Our target was a DUF559 domain-containing protein from an Acidimicrobiaceae bacterium, possibly just one domain of the full protein.

Target sequence: MRLAHELSALVNFDLDAHKVRFAGRLRDVDIVLDDLRLIVEFDGNWWHRNKIDKDRDKTALMEEAGWQVIRVRERPLDSIHANDVMVEAQAPAKTVADLVLNKIVEVTGTKIPRLDEYLASEGPWRDAEALKAIRAYQAERAAKKAARAKKKN

We began with a helical minibinder of 71 residues: SDENLSPEEKEILATLWDIHDDLEDIFADLFGLANYLWYSGQRGPVFQKADAAAQTVDAMKLAVYDAIDAV

Computed backbone of the complex, before any changes:
Amino acid sequence: MRLAHELSALVNFDLDAHKVRFAGRLRDVDIVLDDLRLIVEFDGNWWHRNKIDKDRDKTALMEEAGWQVIRVRERPLDSIHANDVMVEAQAPAKTVADLVLNKIVEVTGTKIPRLDEYLASEGPWRDAEALKAIRAYQAERAAKKAARAKKKN
Amino acid sequence: SDENLSPEEKEILATLWDIHDDLEDIFADLFGLANYLWYSGQRGPVFQKADAAAQTVDAMKLAVYDAIDAV
């Protein structure tokens, strides 16, 4: 995900960590900023269009487990939580990252080194890394599918 | 921990993770197709069926997580 790679330019976290236990269950989340005890979720307007109650419930359960939560909600989704960041459909990763980084400061009170420099820049800082990771993932999937086909034959 | 698992339990867990990985691959393809159709404005029957299939596979992924956690 391009948002996660942009955030990694300024905040230290494991890009591959996506499993969090809350309410007694292991669940998938988009971005875990473990040092800040913060989860960032990206809500695409298609996938989440009929999930308002589930999204609210998931947020509440994460908060009960001691996490703060920022949901990035793609219009025309409605805001469901005070910490929500509202974005236009298919907003550029830099635009979303600017909003999320400002929200992180608002929610946590942390100082993010180089934040002013990042906000003043016009382009994404980690787009090349994001594209490389996507291509590596696609290559891994293709190799796995080929290996399965050989086993079945 | 792995030291508390029998050989049979280890084999069951490996099978469940293989199934989870297969479901992730199917979900990624369905999600990618439904996402493409939605954002390109192609929201007819093909989109609706791809979306329903993605929702079903997502629920299956969660069920497999629960089974993994129960081992």

The site on the target had three main parts: a helical patch with W46, W47 and R49 beside the loop residue N45; strands carrying K19, R21, R25, R27 and D28; and a helical stretch with Y137, R141, K144 and R148. The binder met them with two helices.

Nothing here was measured; every structure and every effect on binding came from a prediction model. Each design was made from the best design so far and compared with it, and all substitutions were in the binder.

## Design 1: W38S

The binder's W38, on helix 1, lay against target W46 and R49 and hydrogen-bonded to N45. When introduced into this binder, W38S was predicted to impair binding severely. The model could no longer place the binder reliably, probably because a small serine could not replace the broad surface of the indole ring. We kept the starting design.

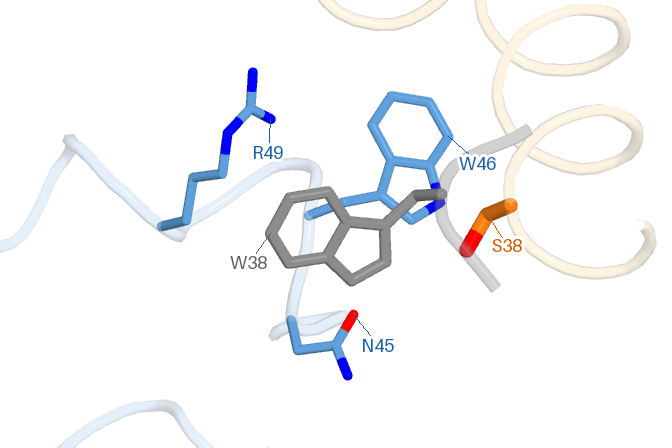
W38S near target N45, W46 and R49, with the old side chain gray, the new one orange and target residues blue. Dashes in these pictures mark polar contacts in a single prediction; a bond that most other predictions lack is treated as absent in the text.

## Design 2: D29E+Y39F

On helix 1, D29 formed salt bridges with target R141 and K145, while Y39 touched N45, E74 and Q90, hydrogen-bonding to the first two. The modeling suggested that D29E+Y39F loosened binding greatly, leaving no trustworthy complex. Phenylalanine lacks tyrosine's hydrogen-bonding hydroxyl, a plausible cause, but the longer acid at 29 could also have mattered. Neither was kept.

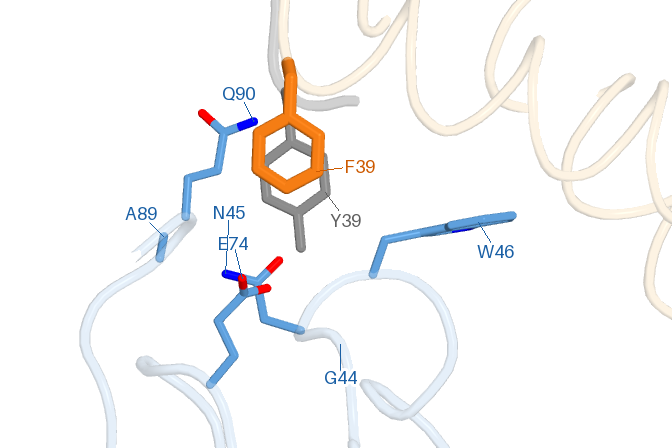
Y39F laid onto the earlier design's pose, near target N45, E74 and Q90.

## Design 3: F47W

The binder's F47, on helix 2, rested on target W46. Judged against the best design so far, F47W conferred essentially no change in predicted binding. The new tryptophan leaned on target R49 instead, and binder W38 lost its contact with that arginine. This looked like an even trade, and phenylalanine stayed.

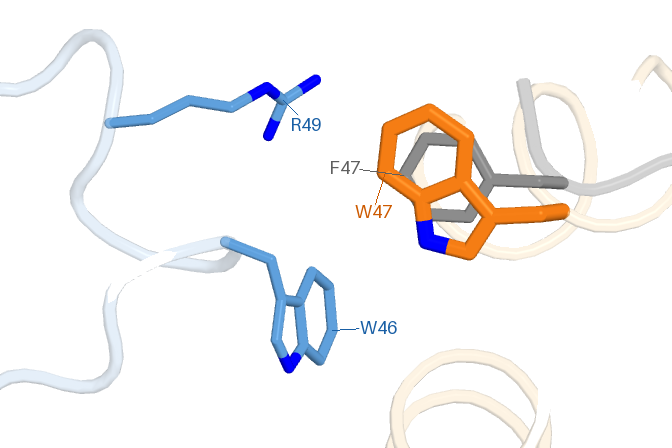
F47W beside target W46 and R49.

## Design 4: W38Y+A67M

Next came W38Y+A67M. W38 was the ring against target N45, W46 and R49; A67, on helix 2, had no lasting contact with the target. Predicted binding worsened sharply, with no dependable placement of the binder. Together with W38S, this hinted that position 38 needed the full tryptophan, although the methionine could have contributed. We dropped both.

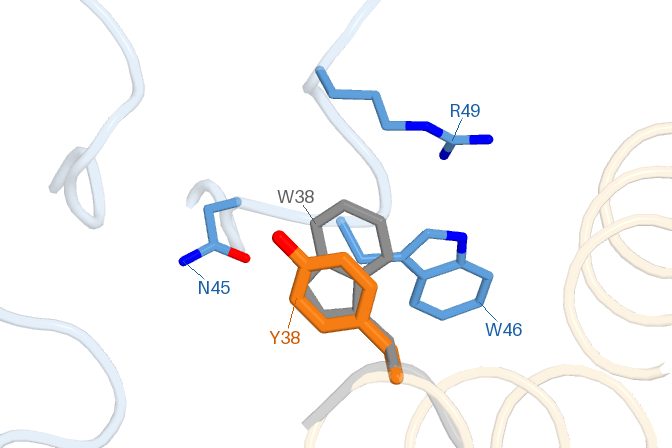
W38Y laid onto the earlier design's pose, near target N45, W46 and R49.

## Design 5: D51E

On helix 2, D51 touched and hydrogen-bonded to target W46 and formed a salt bridge with R49. In our computational screen, D51E was predicted to strengthen binding. Glutamate gave up the hydrogen bond but kept the bridge and touched both target W46 and W47, so its extra methylene may have improved the fit. Elsewhere, binder F47 reached R49 and binder D25 hydrogen-bonded to Y137. This became the best design so far.

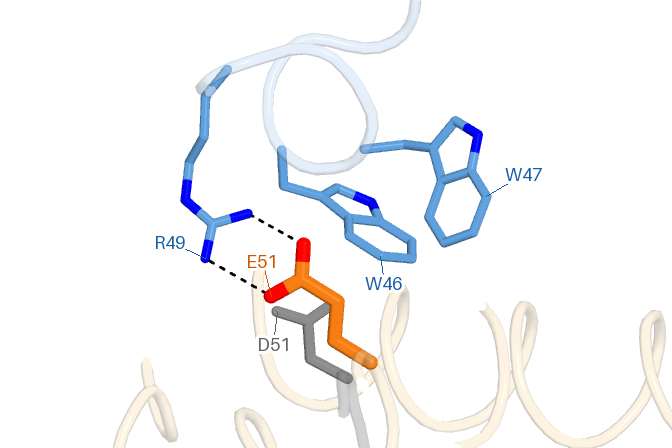
D51E among target W46, W47 and R49.

## Design 6: D22W

D22, on the binder's first helix, paired with target R148. Given D22W, the binder was expected to bind about as well as before. The tryptophan only grazed R148, and binder D25 lost its hydrogen bond to Y137. Apparently this salt bridge was dispensable, but the ring offered no advantage, so we kept aspartate.

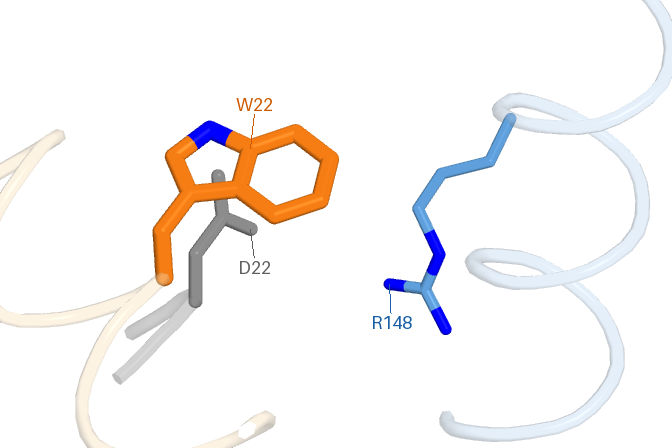
D22W beside target R148.

## Design 7: E24D

E24, on helix 1, sat close to target D28, one negative charge near another. Introducing E24D had no appreciable effect on predicted binding. The shorter acid was still near D28, so any repulsion presumably remained. It was not carried forward.

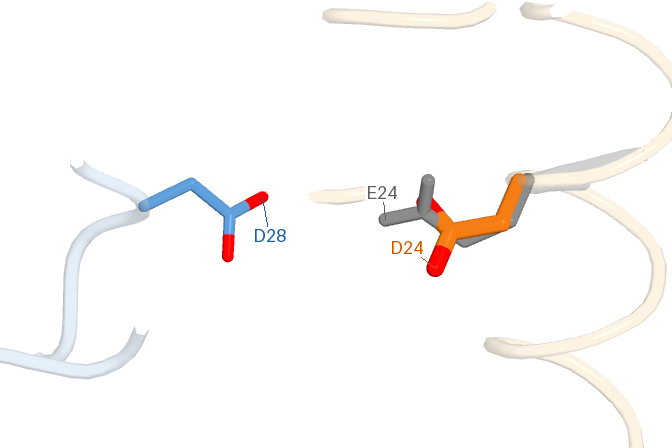
E24D near target D28.

## Design 8: F47K

By now the binder's F47 lay against both target W46 and R49. The modeling suggested that F47K loosened binding drastically, and it produced no reliable complex. Lysine removed a ring and would have brought positive charge near an arginine. Since tryptophan had been tolerated, the position seemed to prefer an aromatic, and F47 stayed.

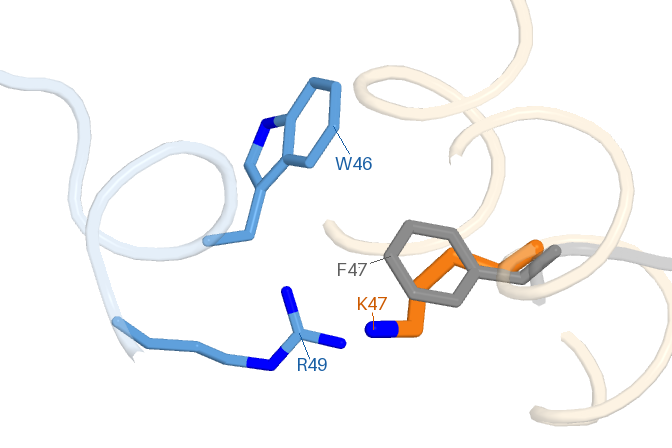
F47K laid onto the earlier design's pose, near target W46 and R49.

## Design 9: E51M

The binder's E51 touched target W46 and W47 and bridged to R49. Against the best design so far, E51M conferred diminished predicted binding. Methionine still met both tryptophans, but the salt bridge disappeared, as did the contact between binder F47 and R49. Nonpolar packing apparently could not make up for the charge, and we set it aside.

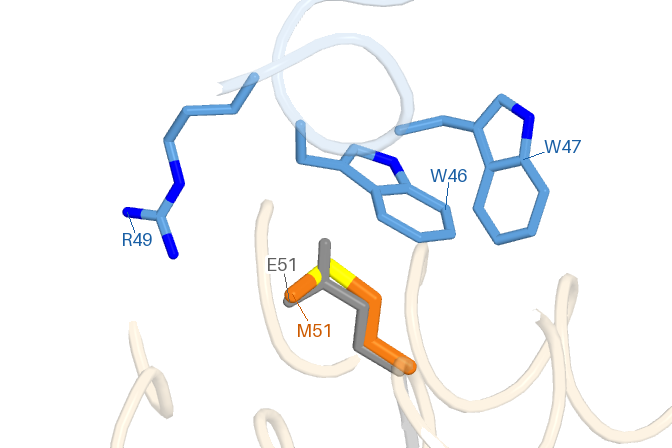
E51M among target W46, W47 and R49.

## Design 10: E51R

E51R reversed the charge on that same glutamate, the partner of target R49 and neighbor of the target's tryptophans. Here predicted binding worsened greatly. No credible complex emerged, as we might expect when an attraction to arginine becomes a repulsion. Glutamate stayed.

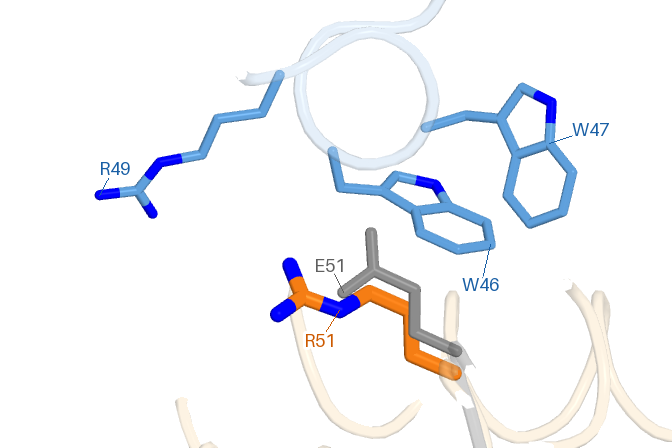
E51R near target W46, W47 and R49.

## Design 11: L62D

L62, on helix 2, only brushed the target strand carrying R25, L26 and R27. In our screen, L62D was predicted to strengthen binding. The aspartate settled against R27 in a salt bridge, and binder D66 switched from R25 to R27. Charge probably suited this basic strand better than a loosely placed leucine, even though binder W38 and Y65 lost hydrogen bonds to N45 and K19, respectively. This became the best design so far, carrying D51E+L62D.

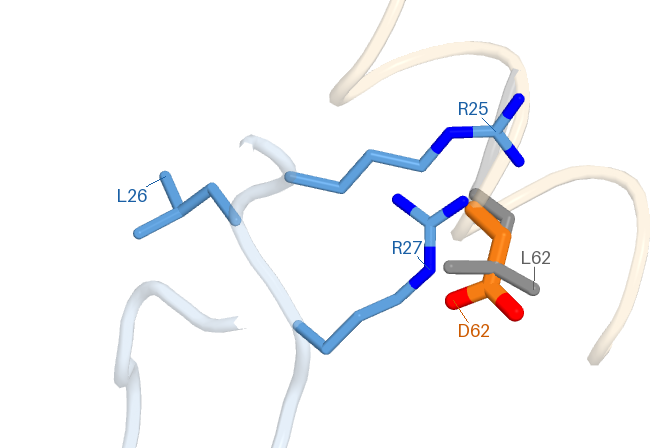
L62D beside target R25, L26 and R27.

## Design 12: E24Q+N35Q

On helix 1, E24 was still near target D28, while N35 touched and hydrogen-bonded to target W46. Given E24Q+N35Q, the binder was expected to bind worse. Q24 skimmed Y137 and Q35 preserved the interactions with W46, but binder D58 lost target W47, and binder D62 stopped packing against R27 and neared the like-charged D28. We could not assign the effect to either substitution, and kept neither.

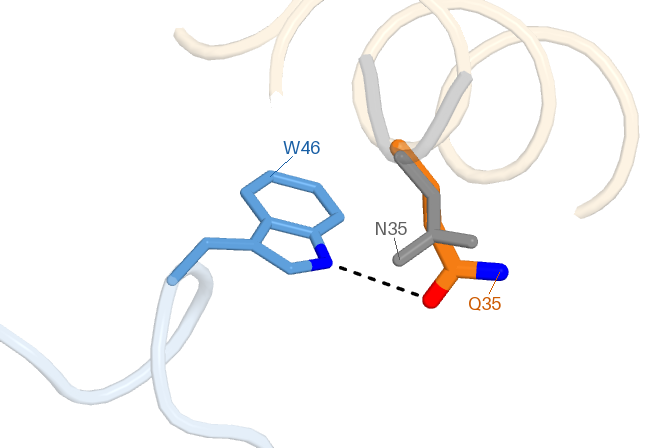
N35Q beside target W46.

## Design 13: Q55A

Q55, on helix 2, lay against target W47. When introduced, Q55A impaired predicted binding. Alanine still touched that ring, but binder D58 no longer did, and binder D62 lost its packing against R27. The longer side chain may have helped seat the helix, so we retained it.

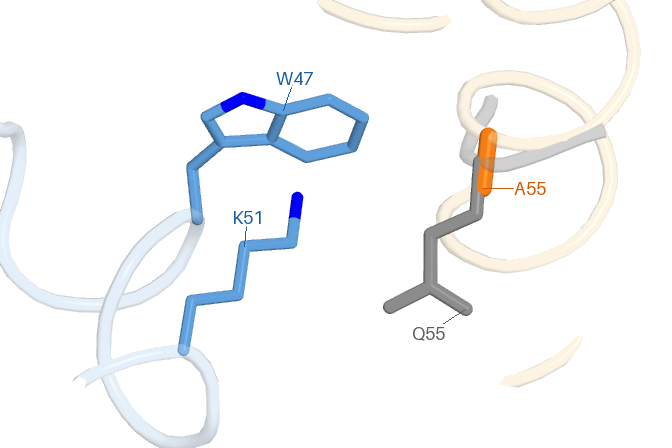
Q55A near target W47 and K51.

## Design 14: A54L

Next door, the binder's A54 also touched target W47. The modeled complex suggested that A54L loosened binding. Leucine reached both target W46 and W47, yet farther along the helix, D62 lost its salt bridge to R27 and Y65 lost contact with that arginine. Added bulk may have shifted the helix, gaining contact locally at a cost elsewhere. Alanine stayed.

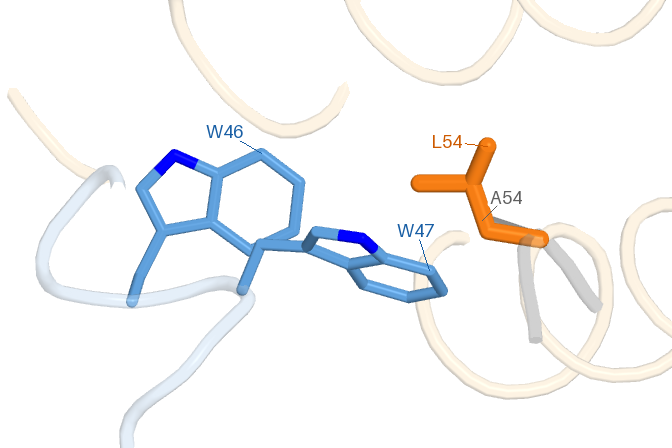
A54L beside target W46 and W47.

## Design 15: D69Y

Near the end of helix 2, D69 formed a salt bridge with target R21. Compared with the best design so far, D69Y conferred weaker predicted binding. Tyrosine rested on target R25 instead, and the bridge from binder K61 to target D28 also vanished. The new packing probably repaid only part of the lost charge pairing, and we discarded it.

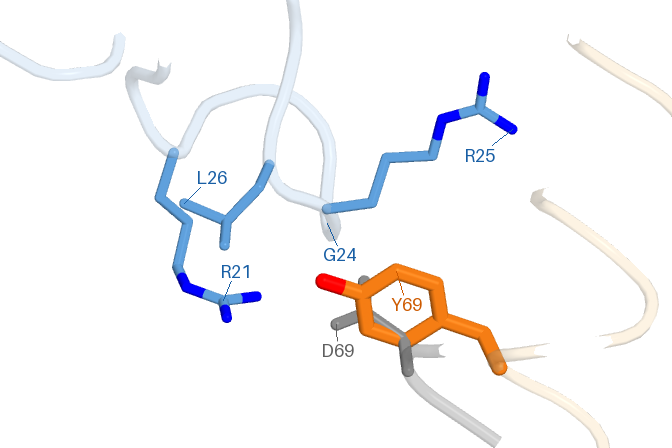
D69Y near target R21 and R25.

## Design 16: E51Q

E51Q put an amide in place of the binder carboxylate that paired with target R49, beside W46. Predicted binding worsened sharply, and the binder had no convincing placement. Glutamine is nearly the same shape as glutamate, which pointed to charge as the key. Methionine may have suffered less because it packs better against tryptophan. We kept E51.

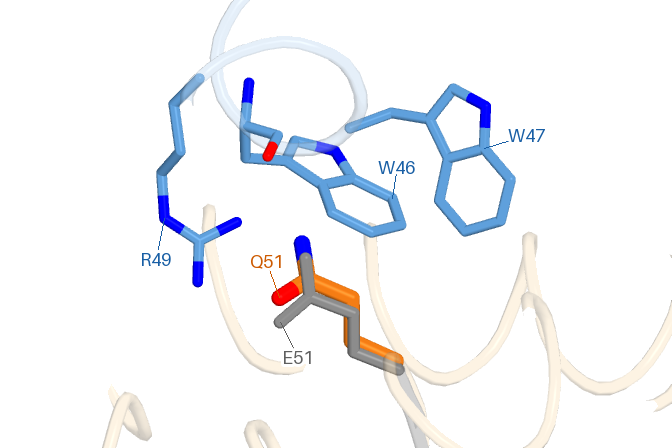
E51Q laid onto the earlier design's pose, near target W46, W47 and R49.

## Design 17: W17F+E24S

On helix 1, W17 lay against target K19, and E24 remained near target D28. In our screen, W17F+E24S was predicted to strengthen binding. Phenylalanine kept the K19 contact, while serine made no persistent contact. Binder D25 gained packing against Y137, and binder F47 lost R49. Relief of repulsion was plausible, but E24Q had also removed that charge in a pair that fared worse, so neither substitution could claim the credit. Both entered the best design so far.

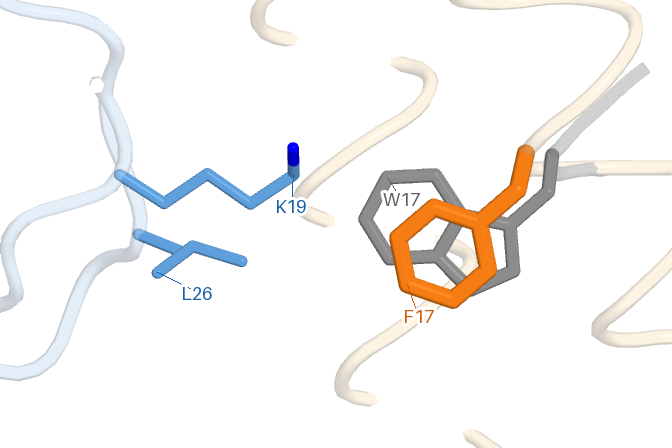
W17F near target K19 and L26.

## Design 18: D69T

The binder's D69 still bridged to target R21. Given D69T, the binder was expected to bind far worse. Threonine found no stable partner, binder F17 lost K19, and binder D25 lost Y137, although some contacts formed elsewhere. As with tyrosine, losing the charge was the likely cause, this time without any packing at 69 to compensate. Aspartate stayed.

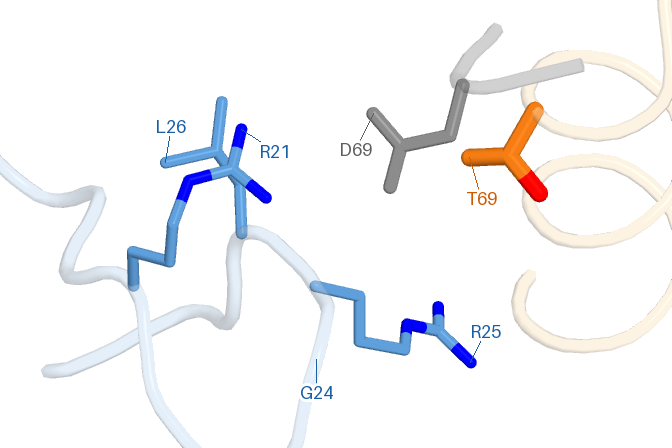
D69T near target R21 and R25.

## The overall best design

Design 17 was the best overall, carrying W17F+E24S+D51E+L62D. It was predicted to bind far better than the starting design, with a confidently modeled interface.

Final sequence: SDENLSPEEKEILATLFDIHDDLSDIFADLFGLANYLWYSGQRGPVFQKAEAAAQTVDAMKDAVYDAIDAV

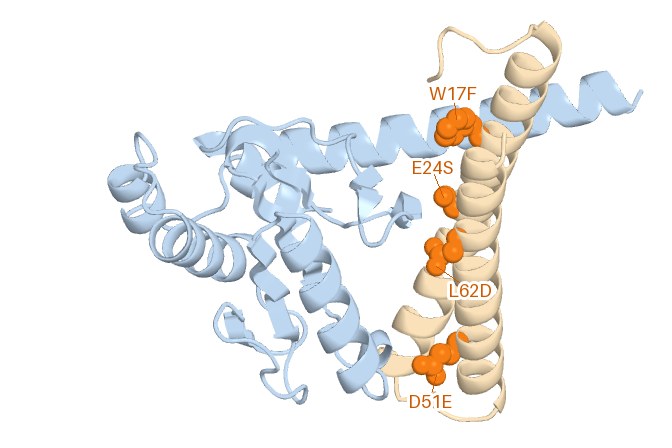
The final complex, with the target pale blue, the binder pale orange and side chains that differ from the start as orange spheres.

So what did this target want? Around its W46 and W47, the predictions favored tryptophan at binder position 38, an aromatic at 47, a small alanine at 54 and glutamine over alanine at 55. Binder F27, F31 and A34 completed that surface, though they were never varied. Y39 hydrogen-bonded to target N45 and E74 and seemed worth preserving, although it was changed only in a pair.

The predictions also favored acids facing particular target arginines: glutamate at 51 for R49, aspartate at 62 for R27 and aspartate at 69 for R21. Binder D25 and D29 met the target's basic helix, while the acid at 22 appeared optional. F17 and S24 were favored together.

What the predictions argued against was shrinking W38, placing positive charge at 47 or 51, neutralizing 51 or 69, and adding bulk at 54.